Nanobody substitutions at the surface of MqsR

The target was the mRNA interferase MqsR from Burkholderiaceae.

Target sequence: MEKRTPHCKLLRIKALIETGKVRLTTSAVVGARQLGFTEREALDVVMSLTDLDFHKSMTTYADHTIWQDVYRPFTVHGDVYLKLTVIDGVLIVSFKER

Starting nanobody, numbered sequentially along the chain: QVQLQESGGGLVQPGGSLRLSCSASGSIKNFFTLGWYRQALGKQRELVANILPLGTAKYIDSVKGRFTISRDNAKNMVYLQMNSLKPEDTAVYFCNARTLGTRRSEGGYDYWGQGTQVTVSS

The predicted pose of the binder on its target:
Amino acid sequence: MEKRTPHCKLLRIKALIETGKVRLTTSAVVGARQLGFTEREALDVVMSLTDLDFHKSMTTYADHTIWQDVYRPFTVHGDVYLKLTVIDGVLIVSFKER
Amino acid sequence: QVQLQESGGGLVQPGGSLRLSCSASGSIKNFFTLGWYRQALGKQRELVANILPLGTAKYIDSVKGRFTISRDNAKNMVYLQMNSLKPEDTAVYFCNARTLGTRRSEGGYDYWGQGTQVTVSS
Repeated sequence: MEKRTPHCKLLRIKALIETGKVRLTTSAVVGARQLGFTEREALDVVMSLTDLDFHKSMTTYADHTIWQDVYRPFTVHGDVYLKLTVIDGVLIVSFKER
Repeated sequence: QVQLQESGGGLVQPGGSLRLSCSASGSIKNFFTLGWYRQALGKQRELVANILPLGTAKYIDSVKGRFTISRDNAKNMVYLQMNSLKPEDTAVYFCNARTLGTRRSEGGYDYWGQGTQVTVSS
């Protein structure tokens, strides 16, 4: 399922990251590194997101009750496709070239 | 839009310290970089320090170990602690904030304060 509105507010996402309640999948870490970001710098990109960067929200393949928010910010290393979800904290699912 | 206002400049003797403050009229959480630039009389404006949202800071070589940039997102404040000041540090200091761009052909937006004078002399 897809929708055109964020599933989780950026204010909540940013607050969780500021308190350390965040992690990245292996693919997100690798993707960020390939683009030239450290893990911390990838999180700095998330902290800089605005609603204008939002693209869509979509459910996971395995569980249609879990929503993932997709952002497409322009960064110093180019255009980024960024997918995240909030479960217990923020999980950065994807961080790659758009 | 965001307005930036610097404070904390003044006259200080060599070896002295000053703390510059920059207040923002809106949330600084959305900016990718916050920073301090300076411009000495007859020279171009130069970067002094910048800081990323989660606290990574970068400095030009001439101020490393003497200056510390910090940010307080809750208070919408950016600070520059300047220790061991030298006559060469005399300049107008400007607060800067820059967003990420929203499209490939657009850069980020720069916002500037009006500047605060720092004078280091006997």

Everything said here about structures and binding comes from computational prediction, not from measurement.

The first step was R104L, in the nanobody's CDR3, and predicted binding was essentially unchanged. Neither arginine nor leucine held a steady contact with the target, so trading a charge for a hydrophobic side chain apparently had little to act on. The starting design remained the parent sequence.

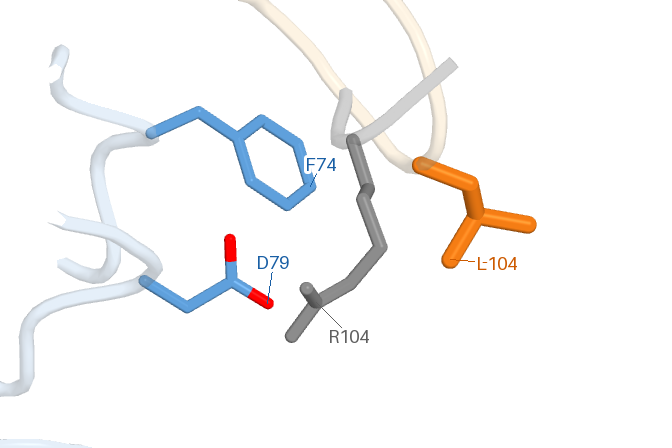
R104L is shown with target F74 and D79, with the old side chain in gray, the new one in orange and target residues in blue. Each close-up shows one of several predicted models, with close polar atoms joined by dashes; only those that persist from model to model count as bonds in the text.

Next door in CDR3, R103Q was predicted to be tolerated, with no clear gain. The arginine had only grazed target F74, whereas glutamine rested against it. That closer contact brought no evident advantage, and the substitution was not kept.

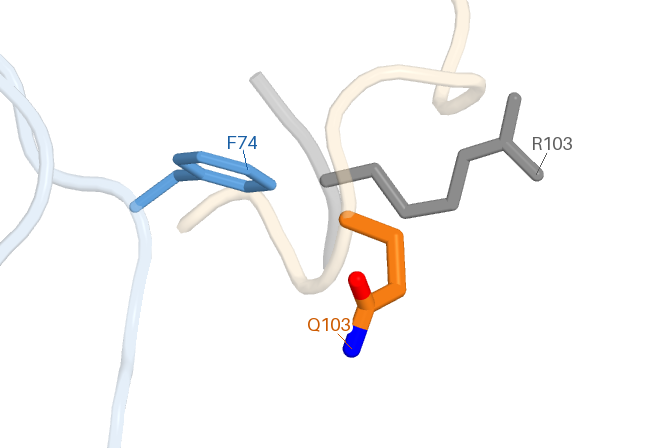
R103Q is shown beside target F74.

With T33S, in CDR1, predicted binding was improved. Neither threonine nor serine made a steady contact with MqsR, so the contacts did not explain the gain. Removing a methyl group may have subtly adjusted the loop next to the nanobody's F32, which did lie on the target. S33 entered the parent sequence.

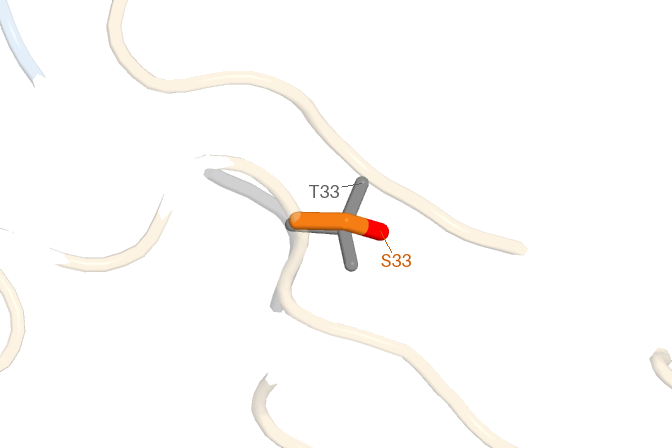
T33S is shown with no target residue close enough to be drawn.

The following step, L54F in CDR2, was predicted to be severely damaging. The leucine had nestled among target I17, R40, L43, D44 and M47, while its backbone formed hydrogen bonds with R40 and D44. With phenylalanine, the nanobody could no longer be placed reliably on the target. This helical patch seemed to demand a particular shape that a broad, rigid ring did not offer. Leucine stayed.

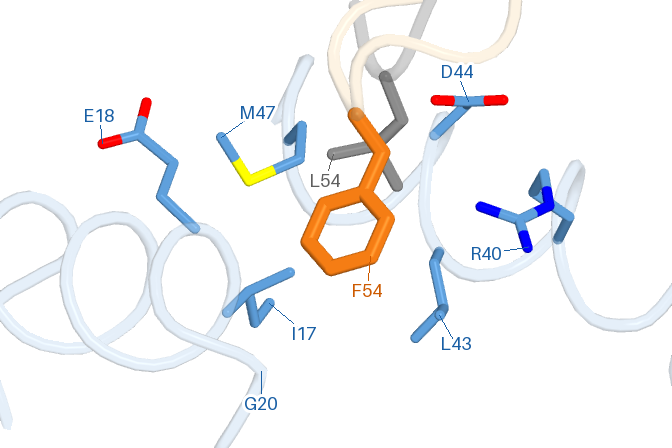
L54F is shown among target residues including I17, R40, L43, D44 and M47.

Back in CDR3, G107D reduced predicted binding. Neither residue touched the target consistently, and the variant even gained a hydrogen bond from nanobody T56 to target R40, so the contacts gave no reason for the decline. The loop may have needed glycine's flexibility or disliked another negative charge. The substitution was dropped.

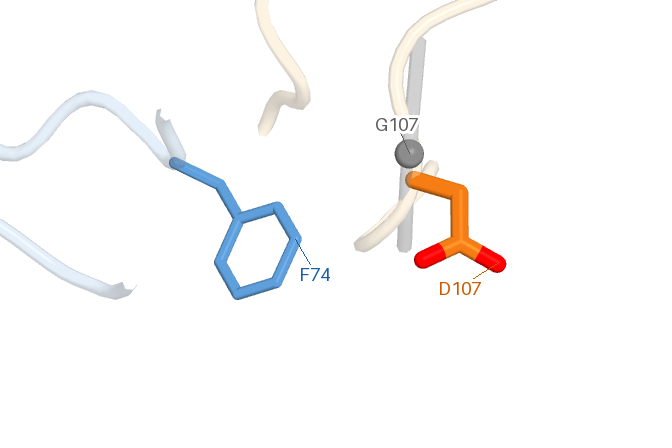
G107D is shown with target F74.

E106R, also in CDR3, was predicted to be advantageous. The glutamate had merely brushed target F74, but arginine lay against that ring and formed a salt bridge with target D79. Arginine can do both jobs, having a long stem and flat tip for packing as well as a positive charge. These gains presumably outweighed the loss of contact between nanobody L100 and target T75. The parent sequence now carried T33S+E106R.

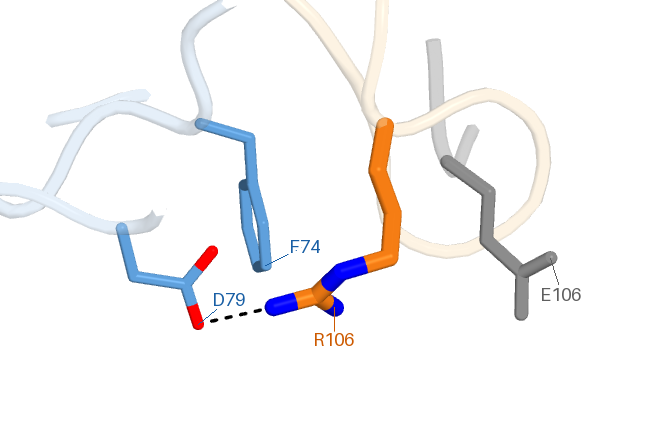
E106R is shown with target F74 and D79.

In CDR2, T56A was expected to hurt binding. In this parent sequence the threonine formed a hydrogen bond with target R40, whereas alanine, lacking a hydroxyl, made only glancing contact. The salt bridge between nanobody K58 and target E41 also disappeared. The small polar side chain may therefore have helped seat this stretch of the nanobody, and it was retained.

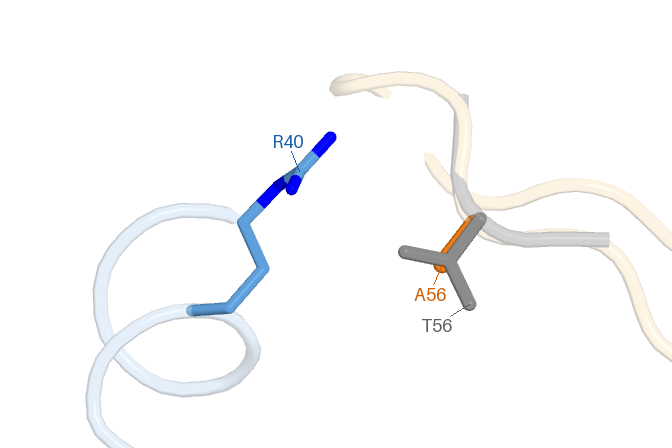
T56A is shown beside target R40.

With F32K, in CDR1, predicted binding was sharply reduced. The phenylalanine had covered target D44, V45 and S48, and the lysine variant yielded no dependable model of the complex. A positive charge might look attractive near an aspartate, but this site apparently valued a broad hydrophobic face laid against the helix. F32 stayed in place.

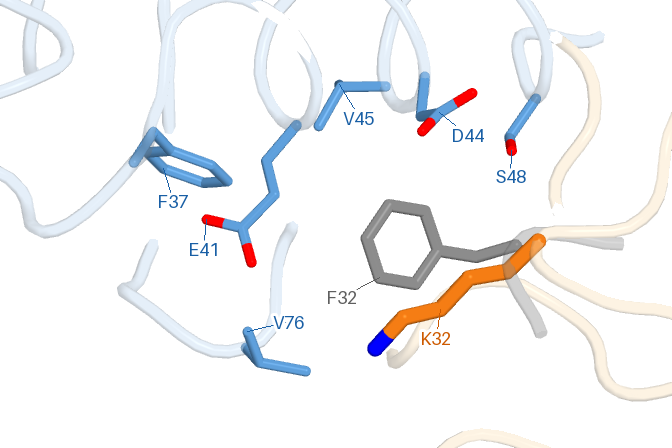
F32K is shown among target residues including E41, D44, V45 and S48.

The next step, R106G, reduced predicted binding. Glycine gave up the salt bridge to target D79 and kept only a faint contact with target F74. Nanobody L100 regained its contact with target T75, but nanobody R103 came close to the like charge of target R72. The result supported the idea that the arginine's own interactions mattered, and R106 remained.

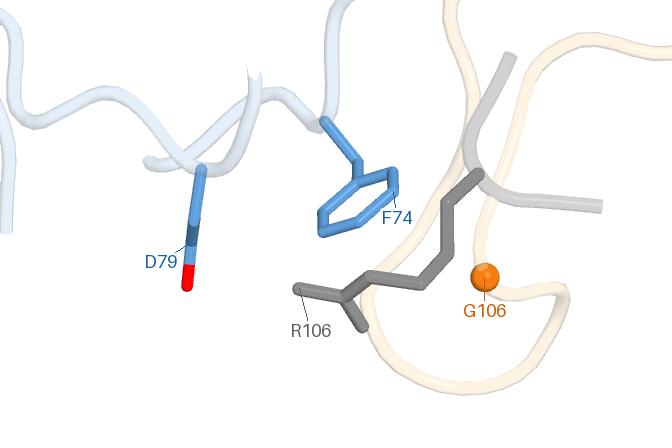
R106G is shown with target F74 and D79.

T56E, in CDR2, was predicted to be damaging. Glutamate might have been expected to pair with target R40, but in the model the threonine's hydrogen bond to that residue was lost and the new carboxylate sat near target D44. Repulsion probably contributed, although alanine had suggested that losing the hydroxyl was costly in itself. The parent sequence kept T56.

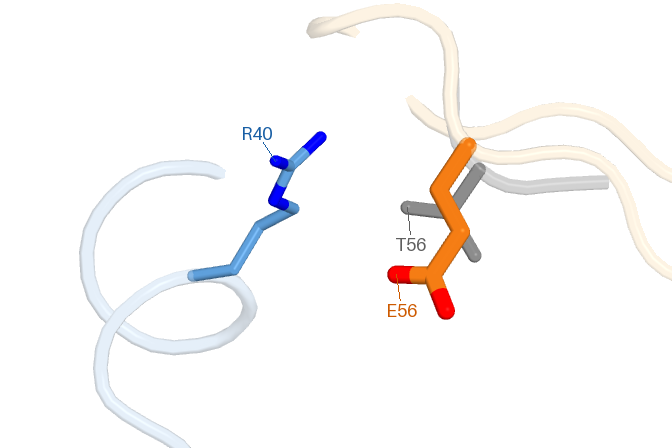
T56E is shown beside target R40.

L54F was then tried on the parent sequence carrying T33S+E106R, and it was again expected to hurt binding badly. Leucine still occupied the patch formed by target I17, R40, L43, D44 and M47, and phenylalanine again left the placement of the nanobody uncertain. The added CDR3 salt bridge evidently could not compensate, and the substitution was discarded.

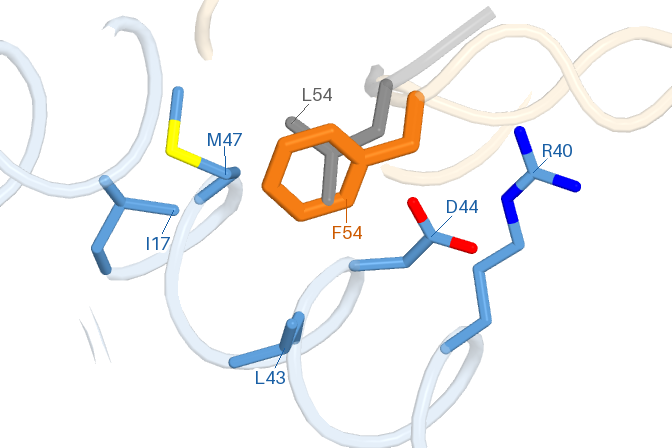
L54F is shown with target I17, R40, L43, D44 and M47.

For G101V, in CDR3, the prediction was a large reduction in binding. The glycine had formed a backbone-to-backbone hydrogen bond with target F74, and with valine no reliable binding arrangement emerged. Such a bond requires the two main chains to approach closely. A branched side chain probably obstructed that approach or disfavored the necessary backbone shape, so glycine was kept.

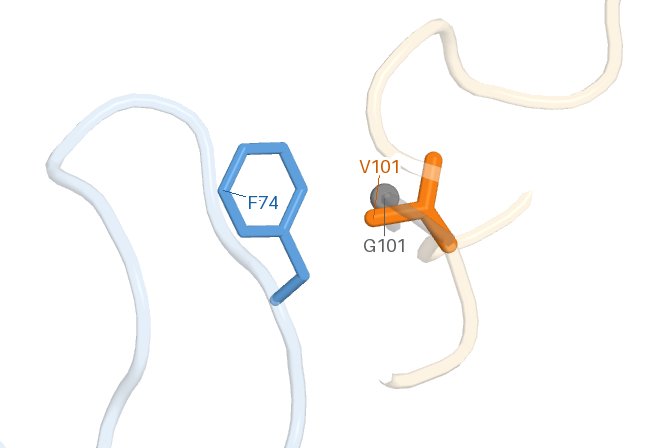
G101V is shown beside target F74.

At the neighboring position, T102N improved predicted binding. The threonine had scarcely reached target F74, whereas asparagine settled against target L52. Nanobody R103 also gained contact with target L52 and a hydrogen bond to its backbone, and nanobody L100 recovered its contact with target T75. Asparagine suits many turn conformations, so the benefit may have come from reseating the loop as a whole. N102 joined the parent sequence.

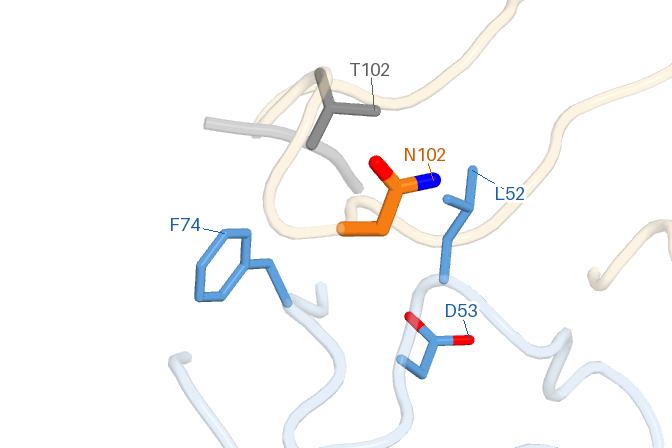
T102N is shown with target L52, D53 and F74.

In CDR2, L54V was predicted to be highly damaging. The leucine's contacts with target I17, R40, L43, D44 and M47 gave way to a complex that could not be modelled with confidence. Valine is shorter and branches closer to the backbone. Since both a larger and a smaller hydrophobic residue had fared badly, the site appeared to select for leucine's particular size and shape. L54 was retained.

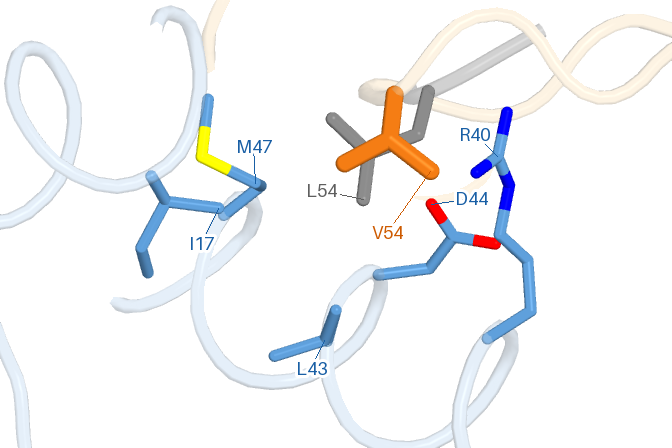
L54V is shown with target I17, R40, L43, D44 and M47.

N102M, in CDR3, greatly reduced predicted binding. Methionine still lay against target L52, but nanobody R103 lost both its packing there and its hydrogen bond to the backbone of target F54. Nanobody L54 also lost its packing with target R40, although nanobody T56 formed a hydrogen bond to that arginine. Touching the target's leucine was apparently not enough, which fitted a role for asparagine in organizing the loop. N102 stayed.

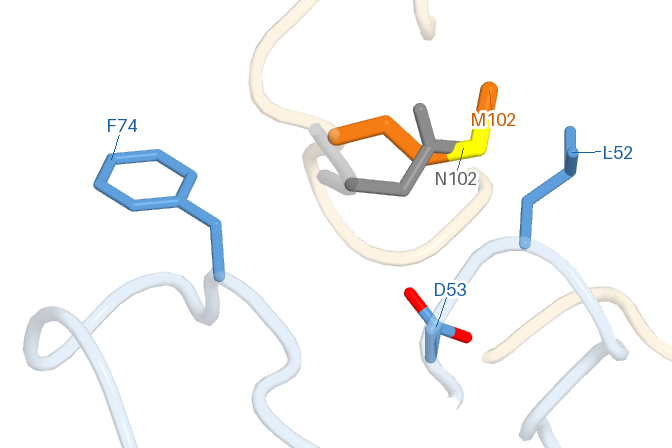
N102M is shown with target L52, D53 and F74.

Further along the loop, R106P was expected to hurt binding considerably. Proline kept contact with target F74 but could not form the salt bridge to target D79, and nanobody R103 lost its packing against target L52. Glycine had also lacked the salt bridge, so the heavier penalty here may have reflected proline's constraint on the backbone. The arginine was kept.

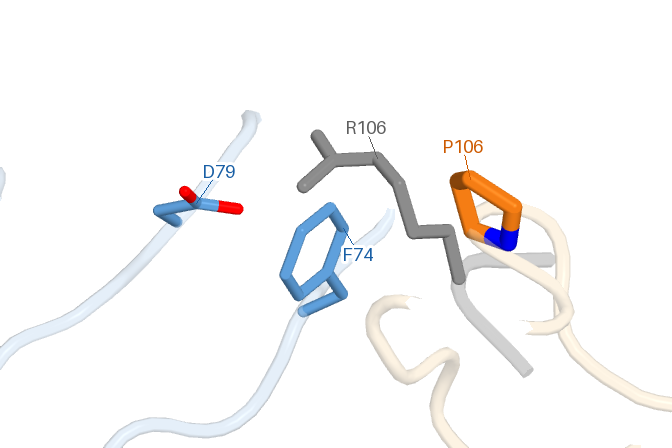
R106P is shown with target F74 and D79.

With L100F, also in CDR3, predicted binding was strongly reduced. The leucine had fitted against target V45, S48 and T75, where a helix meets a loop, and the phenylalanine variant had no trustworthy placement. The ring was probably too bulky for that junction, and the parent sequence stood.

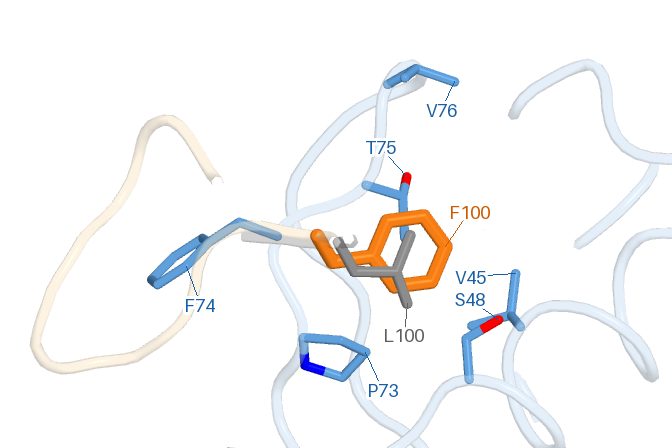
L100F is shown among target residues including V45, S48, F74 and T75.

The best design overall carried T33S+T102N+E106R. Its predicted binding was greatly improved over the starting nanobody, and its interface was modelled with confidence.

Final sequence: QVQLQESGGGLVQPGGSLRLSCSASGSIKNFFSLGWYRQALGKQRELVANILPLGTAKYIDSVKGRFTISRDNAKNMVYLQMNSLKPEDTAVYFCNARTLGNRRSRGGYDYWGQGTQVTVSS

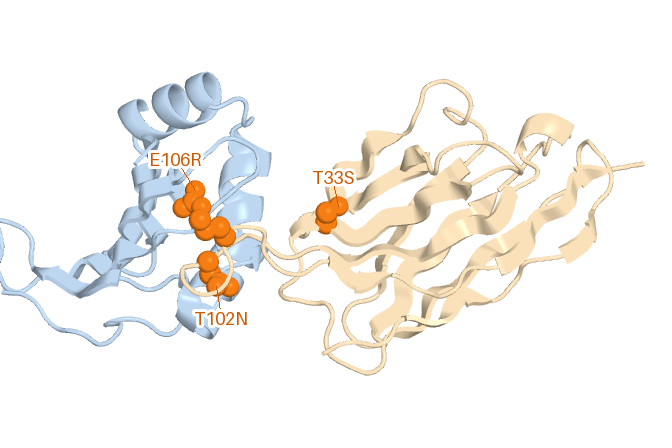
The final complex is shown with the target in pale blue, the nanobody in pale orange and the side chains that differ from the start as orange spheres.

Taken together, the predictions favored closely fitted hydrophobic side chains against the target's helical face. The nanobody needed leucine at 54 for the patch around target I17, L43 and M47, phenylalanine at 32 over target D44, V45 and S48, and leucine at 100 between target V45 and T75. Nanobody N30, L52 and P53 added contacts but were not varied.

Along the target's loops, the predictions favored glycine at nanobody position 101 for the backbone bond to target F74, asparagine at 102 to help seat R103 against target L52, and arginine at 106 to reach target F74 and D79. Serine was preferred at 33 and glycine at 107, for reasons the contacts did not reveal. Threonine was preferred at 56, although its bond to target R40 came and went between models, and nanobody K58 paired with target E41.

The models argued against resizing the nanobody's leucines at 54 and 100, putting lysine at 32, placing a negative charge at 56 near target D44, and crowding or stiffening CDR3. Positions 103 and 104 tolerated substitution early on, but both touched target L52 in the final model, so that freedom may not have lasted.